The target was the HTH-type transcriptional repressor NsrR from Anaerohalosphaera lusitana.

Target sequence: MTVSKTEMVILRELQVEIIRRNTDYALRAMIFLANEGRSVPARDIAELCGMPYQITAKLLQKLHKTGLVSSKMGPKGGFELSRGPEEIKVTEIVEVIQGPITVNKCTAGSEGCVRSGSCGLCRKLRELQRDVDGFLDGVSLLDFTIERAERAAK

Starting binder sequence: GEREARYREIRRNLDAIFAQLGDPRVLETFKYHYQHENPDHAFFYLFSVIDENGLDDEPLDFIEPDDFDLVDRWLREQ

The two are predicted to dock like this:
């Protein structure tokens, strides 16, 4: 059973994704590095994660600028995590690439909704925002890795 | 041929970005990383400099790993 091109366009427009494409790419790269446990060249990261080289290189630069990855010098150098994957929260990666996850415009700031506190929608969406924040705060990069022992045995 | 046409495209884009940067020390540092370390580090450095200067990195969108020998050729001509 196939979905028509028009139906695919409509379905994509109805989807709401809280993790944007470049953030998804950055997460793939970070998970890959966590699984490898070693320095890996950007070319290899791009190839093995199925991502364009220029996007991978740009994302690695952003991740390095904020201290999430480090680079090793030399002809065989590459990129690796700056800290253990258990020390890196998923929200750190998300915020570097796309900024904080917000469920609605009215939850996207310290000032909240510009309508006074009489807006029931804003109140309920703030509850949802807090639940999303609480869940993500408990998620580290380690939660996405294969067992480290298998890679270390090499 | 097709490979030489690719080189001319690479030259055009690299000339453009380094002309925008306007600092020969950036080119010298890029060349050093490229030839004495690896292309990944050279481009990592270059993206950092472009970002620090608030410039558009679009001229570098063409880069593929298969082009690295052509970038090296361009560098030797600088």
């Amino acid at each position: 059973m196939t979905v028509s091109k028009t139906e695919m366009v409509i379905l994509r427009e109805l989807q709401v994704e809280i993790i944007r494409r470049n953030t998804d790419y950055a997460l793939r790269a970070m998970i890959f590095l966590a699984n490898e446990g070693r320095s890996v060249p950007a070319r290899d990261i791009a190839e093995l994660c199925g991502m364009p080289y220029q996007i991978t290189a740009k994302l690695l630069q952003k991740l390095h600028k904020t201290g999430l990855v480090s680079s090793k010098m030399g002809p065989k150098g590459g990129f690796e995590l700056s800290r253990g994957p258990e020390e890196i929260k998923v929200t750190e990666i998300v915020e570097v690439i796309q900024g904080p996850i917000t469920v609605n415009k009215c939850t996207a700031g310290s000032e909240g909704c510009v309508r006074s506190g009489s807006c029931g929608l804003c109140r309920k969406l703030r509850e949802l925002q807090r639940d999303v924040d609480g869940f993500l705060d408990g998620v580290s990069l380690l939660d996405f890795t294969i067992e480290r022992a298998e890679r270390a045995a090499k | 041929g097709e490979r030489e046409a690719r080189y001319r495209e690479i030259r055009r884009n690299l000339d453009a970005i380094f002309a925008q940067l306007g600092d020969p020390r950036v080119l010298e540092t890029f060349k050093y990383h490229y030839q004495h370390e690896n292309p990944d580090h050279a481009f990592f450095y270059l993206f950092s400099v472009i970002d620090e200067n608030g410039l558009d990195d679009e001229p570098l969108d063409f880069i593929e790993p298969d082009d690295f020998d052509l970038v090296d050729r361009w560098l030797r001509e600088q």

All structures and binding outcomes described here were computational predictions, and none was measured.

The first design made the replacement His41Phe in helix 3 of the starting binder, which had no reliable placement on the target and thus no assignable contacts. Predicted affinity was about the same, and the starting binder remained the current lead. The new ring lay against target Met73, a reasonable hydrophobic pairing that apparently was not enough on its own.

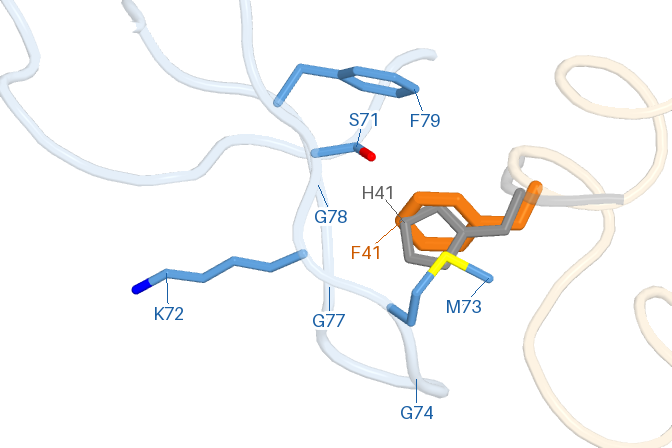
His41Phe near target Ser71, Met73 and Phe79, with the old side chain in gray, the new one in orange and target residues in blue. Each close-up shows one of several predicted models, with close polar atoms joined by dashes; a bond that most other predictions lack is treated as absent in the text.

His41Phe+Ser48Ala added the removal of a hydroxyl farther along the same helix. The pair was computed to be roughly neutral and was not kept. The model could not place this binder with confidence.

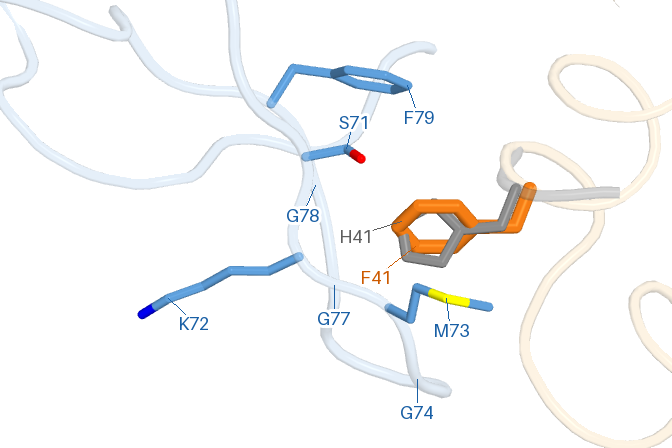
His41Phe beside target Ser71 to Gly74 and Gly77 to Phe79.

Phe44Glu exchanged an aromatic ring in helix 3 for a negative charge. This design was less likely to bind than the current lead, by the model. Neither had a dependable pose, so contacts could not explain the loss.

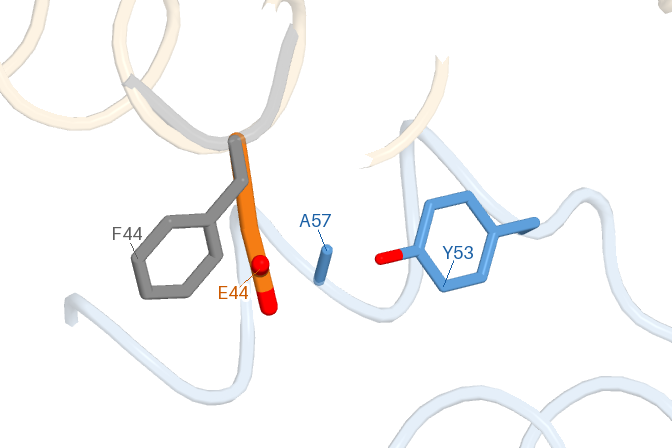
Phe44Glu near target Tyr53 and Ala57, with the old binder laid onto the new pose.

Phe44Val kept that position hydrophobic but made it smaller. Predicted affinity was lower than for the current lead. The binding geometry again stayed unresolved, leaving the cause open.

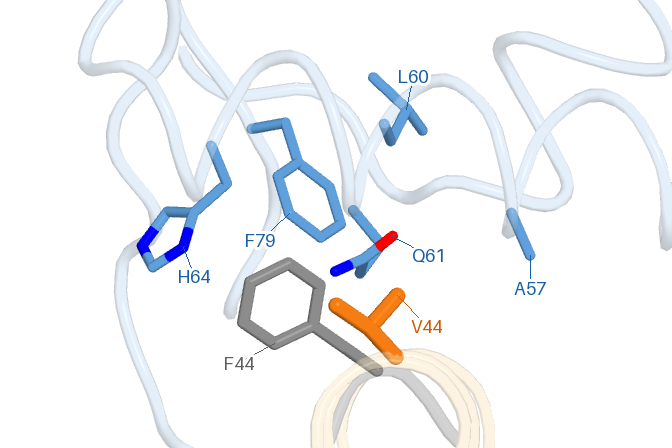
Phe44Val with target Ala57, Leu60, Gln61, His64 and Phe79.

Asn38Ser+Asp57Gln altered two binder loop residues, shortening one and neutralizing the other. The result was a predicted loss. There was no trustworthy interface to interpret, and the two effects could not be separated.

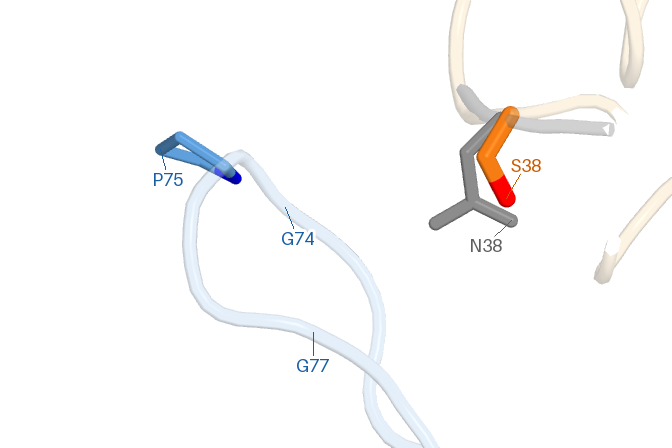
Asn38Ser beside target Gly74, Pro75 and Gly77.

Asn38Val put a branched, nonpolar side chain in place of the loop amide. It was expected to reduce affinity. No settled pose emerged, although both designs lacking Asn38 had now fared worse, hinting that the amide was useful.

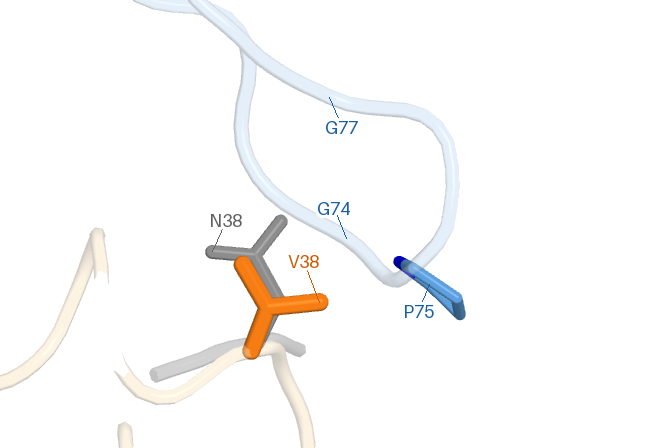
Asn38Val beside target Gly74, Pro75 and Gly77.

Ser48Gly removed a small side chain from helix 3. Predicted affinity hardly moved, and the starting binder stayed the current lead. Glycine tends to loosen helices, but no clear penalty appeared, and the binder's position remained uncertain.

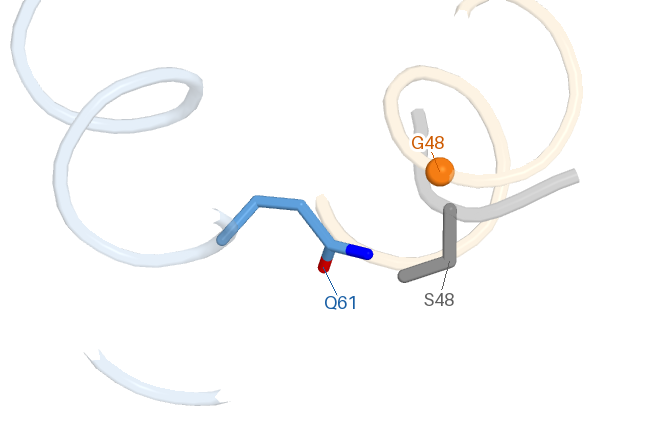
Ser48Gly near target Gln61.

Phe47His swapped a nonpolar ring in helix 3 for a smaller one able to form hydrogen bonds. It brought a large predicted gain and became the current lead. The binder now had a well-defined pose, in which His47 hydrogen-bonded to target Gln54 and rested against Ala57, Lys58 and Gln61. This stretch of target helix is largely polar, so histidine probably supplied a directional anchor that phenylalanine could not.

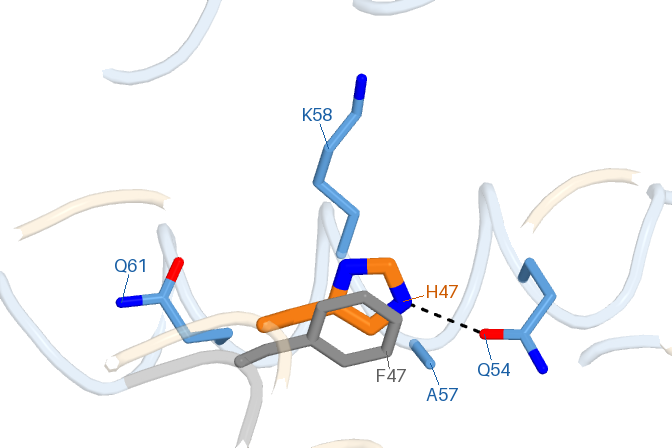
Phe47His with target Gln54, Ala57, Lys58 and Gln61.

Phe44Val was then tried on this background, where Phe44 contacted target Leu60, Gln61, His64 and Phe79. The replacement was computed to be favorable and was carried forward. Val44 sat against target Ala57, Gln61 and Phe79, while binder His47 gained a hydrogen bond to the backbone of target Gln54. The smaller side chain may have let helix 3 seat more closely. Since the same replacement had been unfavorable in the starting binder, its benefit appeared to depend on His47.

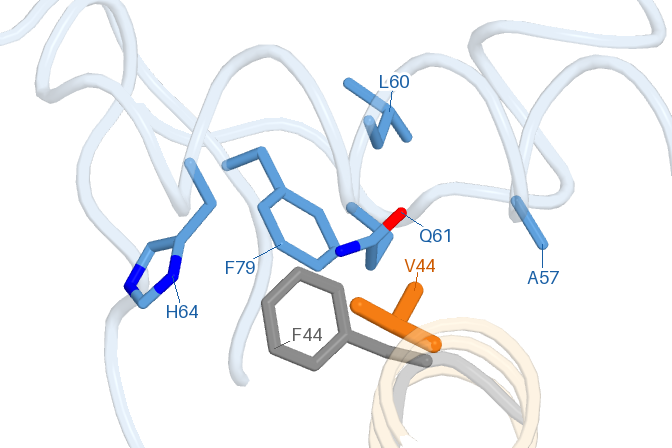
Phe44Val among target Ala57, Leu60, Gln61, His64 and Phe79.

Asp51Gln+Ile63Leu changed a helix 3 aspartate that formed salt bridges with target Lys62 and Lys65, and a loop isoleucine whose backbone hydrogen-bonded to target Gln54. Predicted affinity was far lower, and the design was dropped. The model no longer found a reliable pose. Losing the charge opposite the lysines was a plausible cause, though leucine could also have shifted the loop backbone.

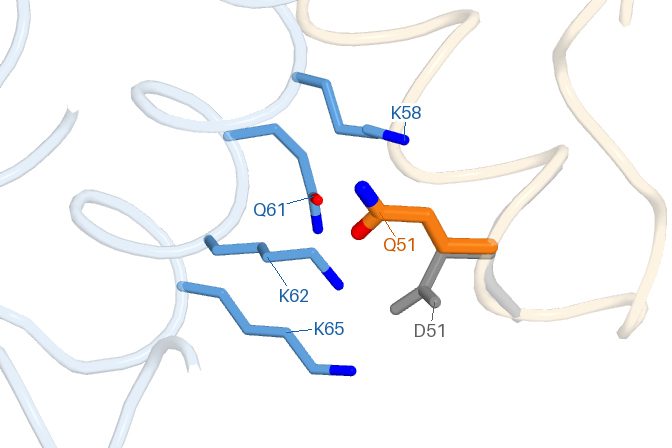
Asp51Gln near target Lys58, Gln61, Lys62 and Lys65, with the variant laid onto the earlier design's pose.

Glu37Arg+Phe68Tyr reversed the charge of a helix 2 residue lying against target Met73 and added a hydroxyl to a helix 4 ring touching target Tyr53. By the model, this design was much less likely to bind, so the current lead stood. Its placement became uncertain. Either the long, positive arginine or the extra hydroxyl might have fitted poorly, but neither was tested alone.

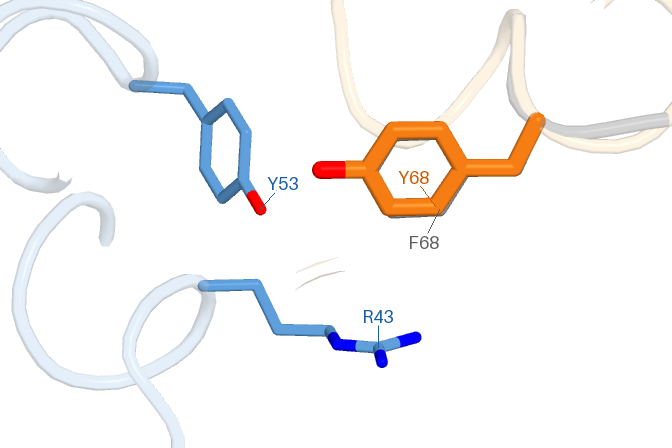
Phe68Tyr near target Arg43 and Tyr53, with the variant superimposed on the earlier design's pose.

The next design was His41Phe+Glu64Arg. Binder His41 hydrogen-bonded to the backbone of target Lys72 and contacted Gly77, Gly78 and Phe79, whereas binder Glu64, in a loop, only grazed target Tyr53. The pair was expected to enhance affinity, and the design became the current lead. Phe41 gave up the hydrogen bond but kept the other contacts and extended to target Ser71 and Met73. Arg64 made no persistent contact. Broader nonpolar packing by Phe41 was the likelier explanation, but its contribution was not isolated on this background, and alone it had been neutral in the starting binder.

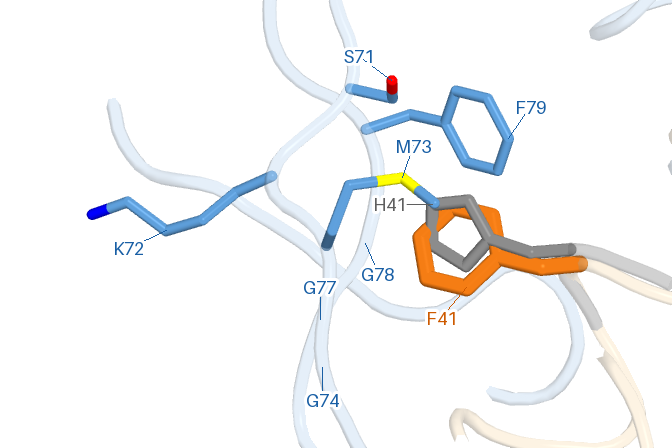
His41Phe with target Ser71, Lys72, Met73, Gly77, Gly78 and Phe79.

Glu9Arg+Glu37Gln replaced two binder glutamates, one in helix 1 with no lasting target contact and the other against target Met73 and Gly74. Predicted affinity was higher, and both replacements joined the current lead. Gln37 stayed against Met73 and hydrogen-bonded to the Gly74 backbone, while Arg9 did not engage the target. Binder Asp51 lost its salt bridge to target Lys65. Unlike a carboxylate, an amide can donate a hydrogen bond, which may have suited this loop, although the shift in overall charge could also have contributed.

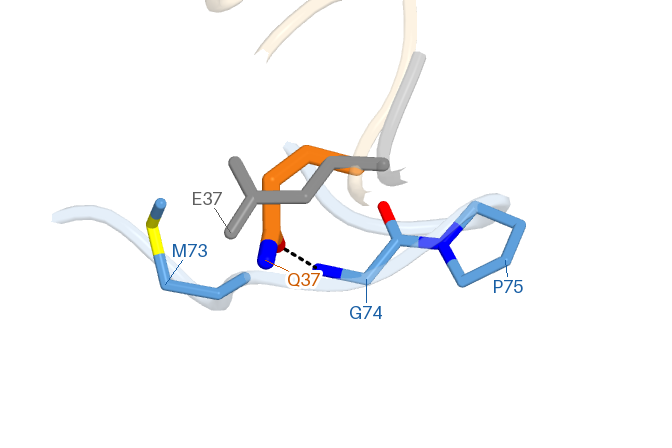
Glu37Gln beside target Met73, Gly74 and Pro75.

Asn38Tyr enlarged the binder loop residue that hydrogen-bonded to the backbone of target Gly74 and Pro75 and leaned on the proline. It was computed to be strongly unfavorable and was discarded. Tyr38 still touched both residues, but without the hydrogen bonds. Binder Phe41 lost contact with target Ser71 and Gly77, and binder His47 lost its bond to the target Gln54 backbone. Salt bridges gained from binder Asp51 to target Lys65 and from binder Asp61 to target Lys58 did not compensate. Together with the serine and valine designs, this suggested a need for asparagine's particular hydrogen-bonding geometry, beyond simply a small side chain.

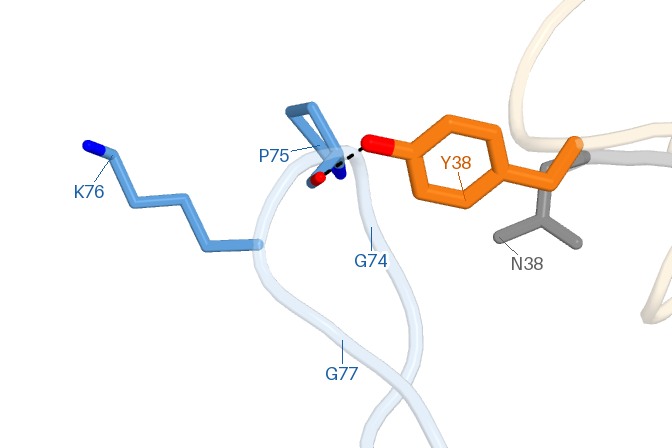
Asn38Tyr with target Gly74, Pro75, Lys76 and Gly77.

Gln37Leu+Asp51Glu removed the amide that met target Met73 and Gly74, and lengthened the acid paired with target Lys62. Predicted affinity was essentially unchanged, and the current lead was retained. Leu37 only brushed target Met73, Gly74 and Pro75, while Glu51 kept the salt bridge and added a hydrogen bond to target Gln61. A loss at one site may have offset a gain at the other, or both effects may have been small.

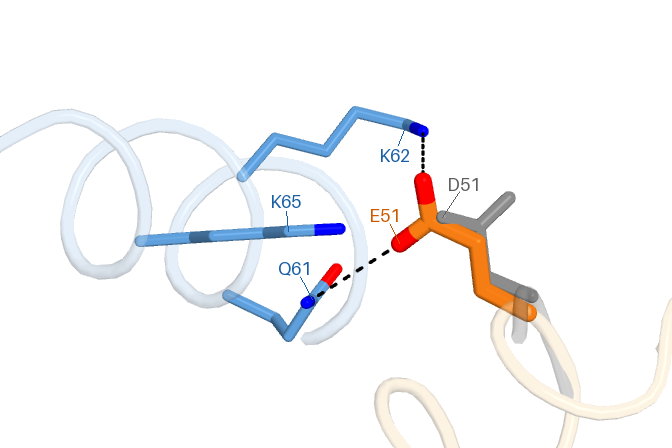
Asp51Glu near target Gln61, Lys62 and Lys65.

Phe41Asp+Ile63Glu introduced two acids. Binder Phe41 had covered target Ser71 to Met73 and Gly77 to Phe79, and the backbone of binder Ile63 had bonded to target Gln54. The outcome was a large predicted loss, and neither replacement was kept. No convincing pose remained. A short, charged side chain was probably a poor substitute for the ring's broad packing, though Glu63 may have shared responsibility.

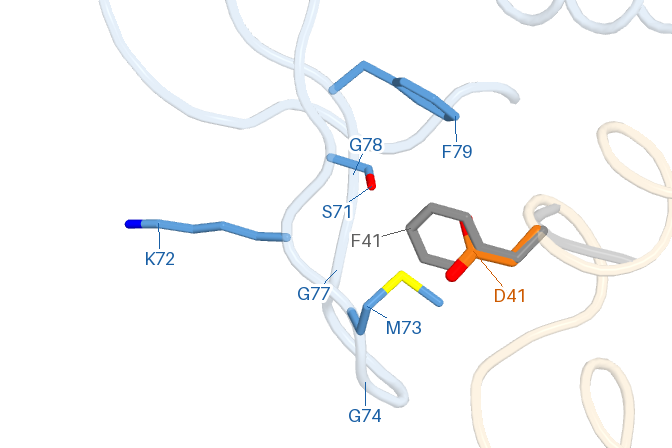
Phe41Asp near target Ser71, Met73 and Phe79, with the variant laid onto the earlier design's pose.

The best design overall carried Glu9Arg+Glu37Gln+His41Phe+Phe44Val+Phe47His+Glu64Arg. It had a confidently predicted interface and was far more likely to bind than the starting binder, by the model.

Final binder sequence: GEREARYRRIRRNLDAIFAQLGDPRVLETFKYHYQHQNPDFAFVYLHSVIDENGLDDEPLDFIRPDDFDLVDRWLREQ

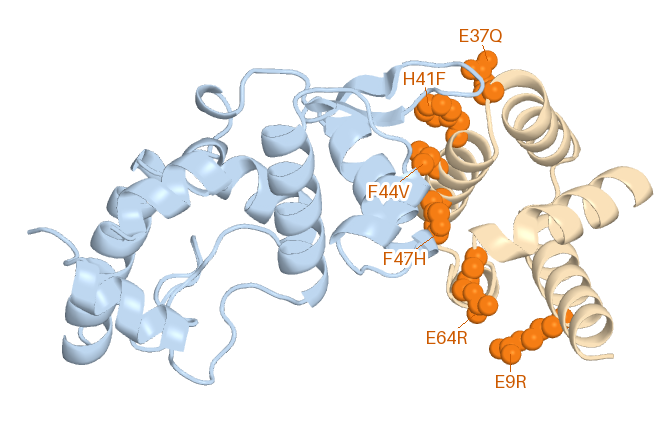
The final complex, with the target in pale blue, the binder in pale orange and side chains that differ from the start as orange spheres.

The predictions favored a binder whose helix 3 matched two different target surfaces. Along the target helix from Gln54 to Lys62, they favored a hydrogen-bonding histidine at binder position 47, a compact valine at 44 once that histidine was present, and probably an acid at 51 facing Lys62. Over the target strands and loop from Ser71 to Phe79, the better designs had phenylalanine at 41 and amides bonding to the target backbone at 37 and 38, with Asn38 appearing the less replaceable.

Other binder residues completed the modelled interface, although none was tested alone. Asp40 formed a salt bridge with target Arg43 and hydrogen-bonded to Tyr53 and the backbone of Ala42 and Arg43. Binder Phe43, Pro65 and Phe68 gathered around target Tyr53, binder Asp57 paired with target Lys58, and binder Leu60 and the Ile63 backbone met target Gln54.

The predictions argued against serine, valine or tyrosine at binder position 38. They also disfavored an acid at 41, a neutral residue at 51, arginine at 37, tyrosine at 68 and changes at 63, although these, like serine at 38, were seen only in paired replacements. Replacements that were neutral or unfavorable before the binder had a defined pose were worth retesting once it had one.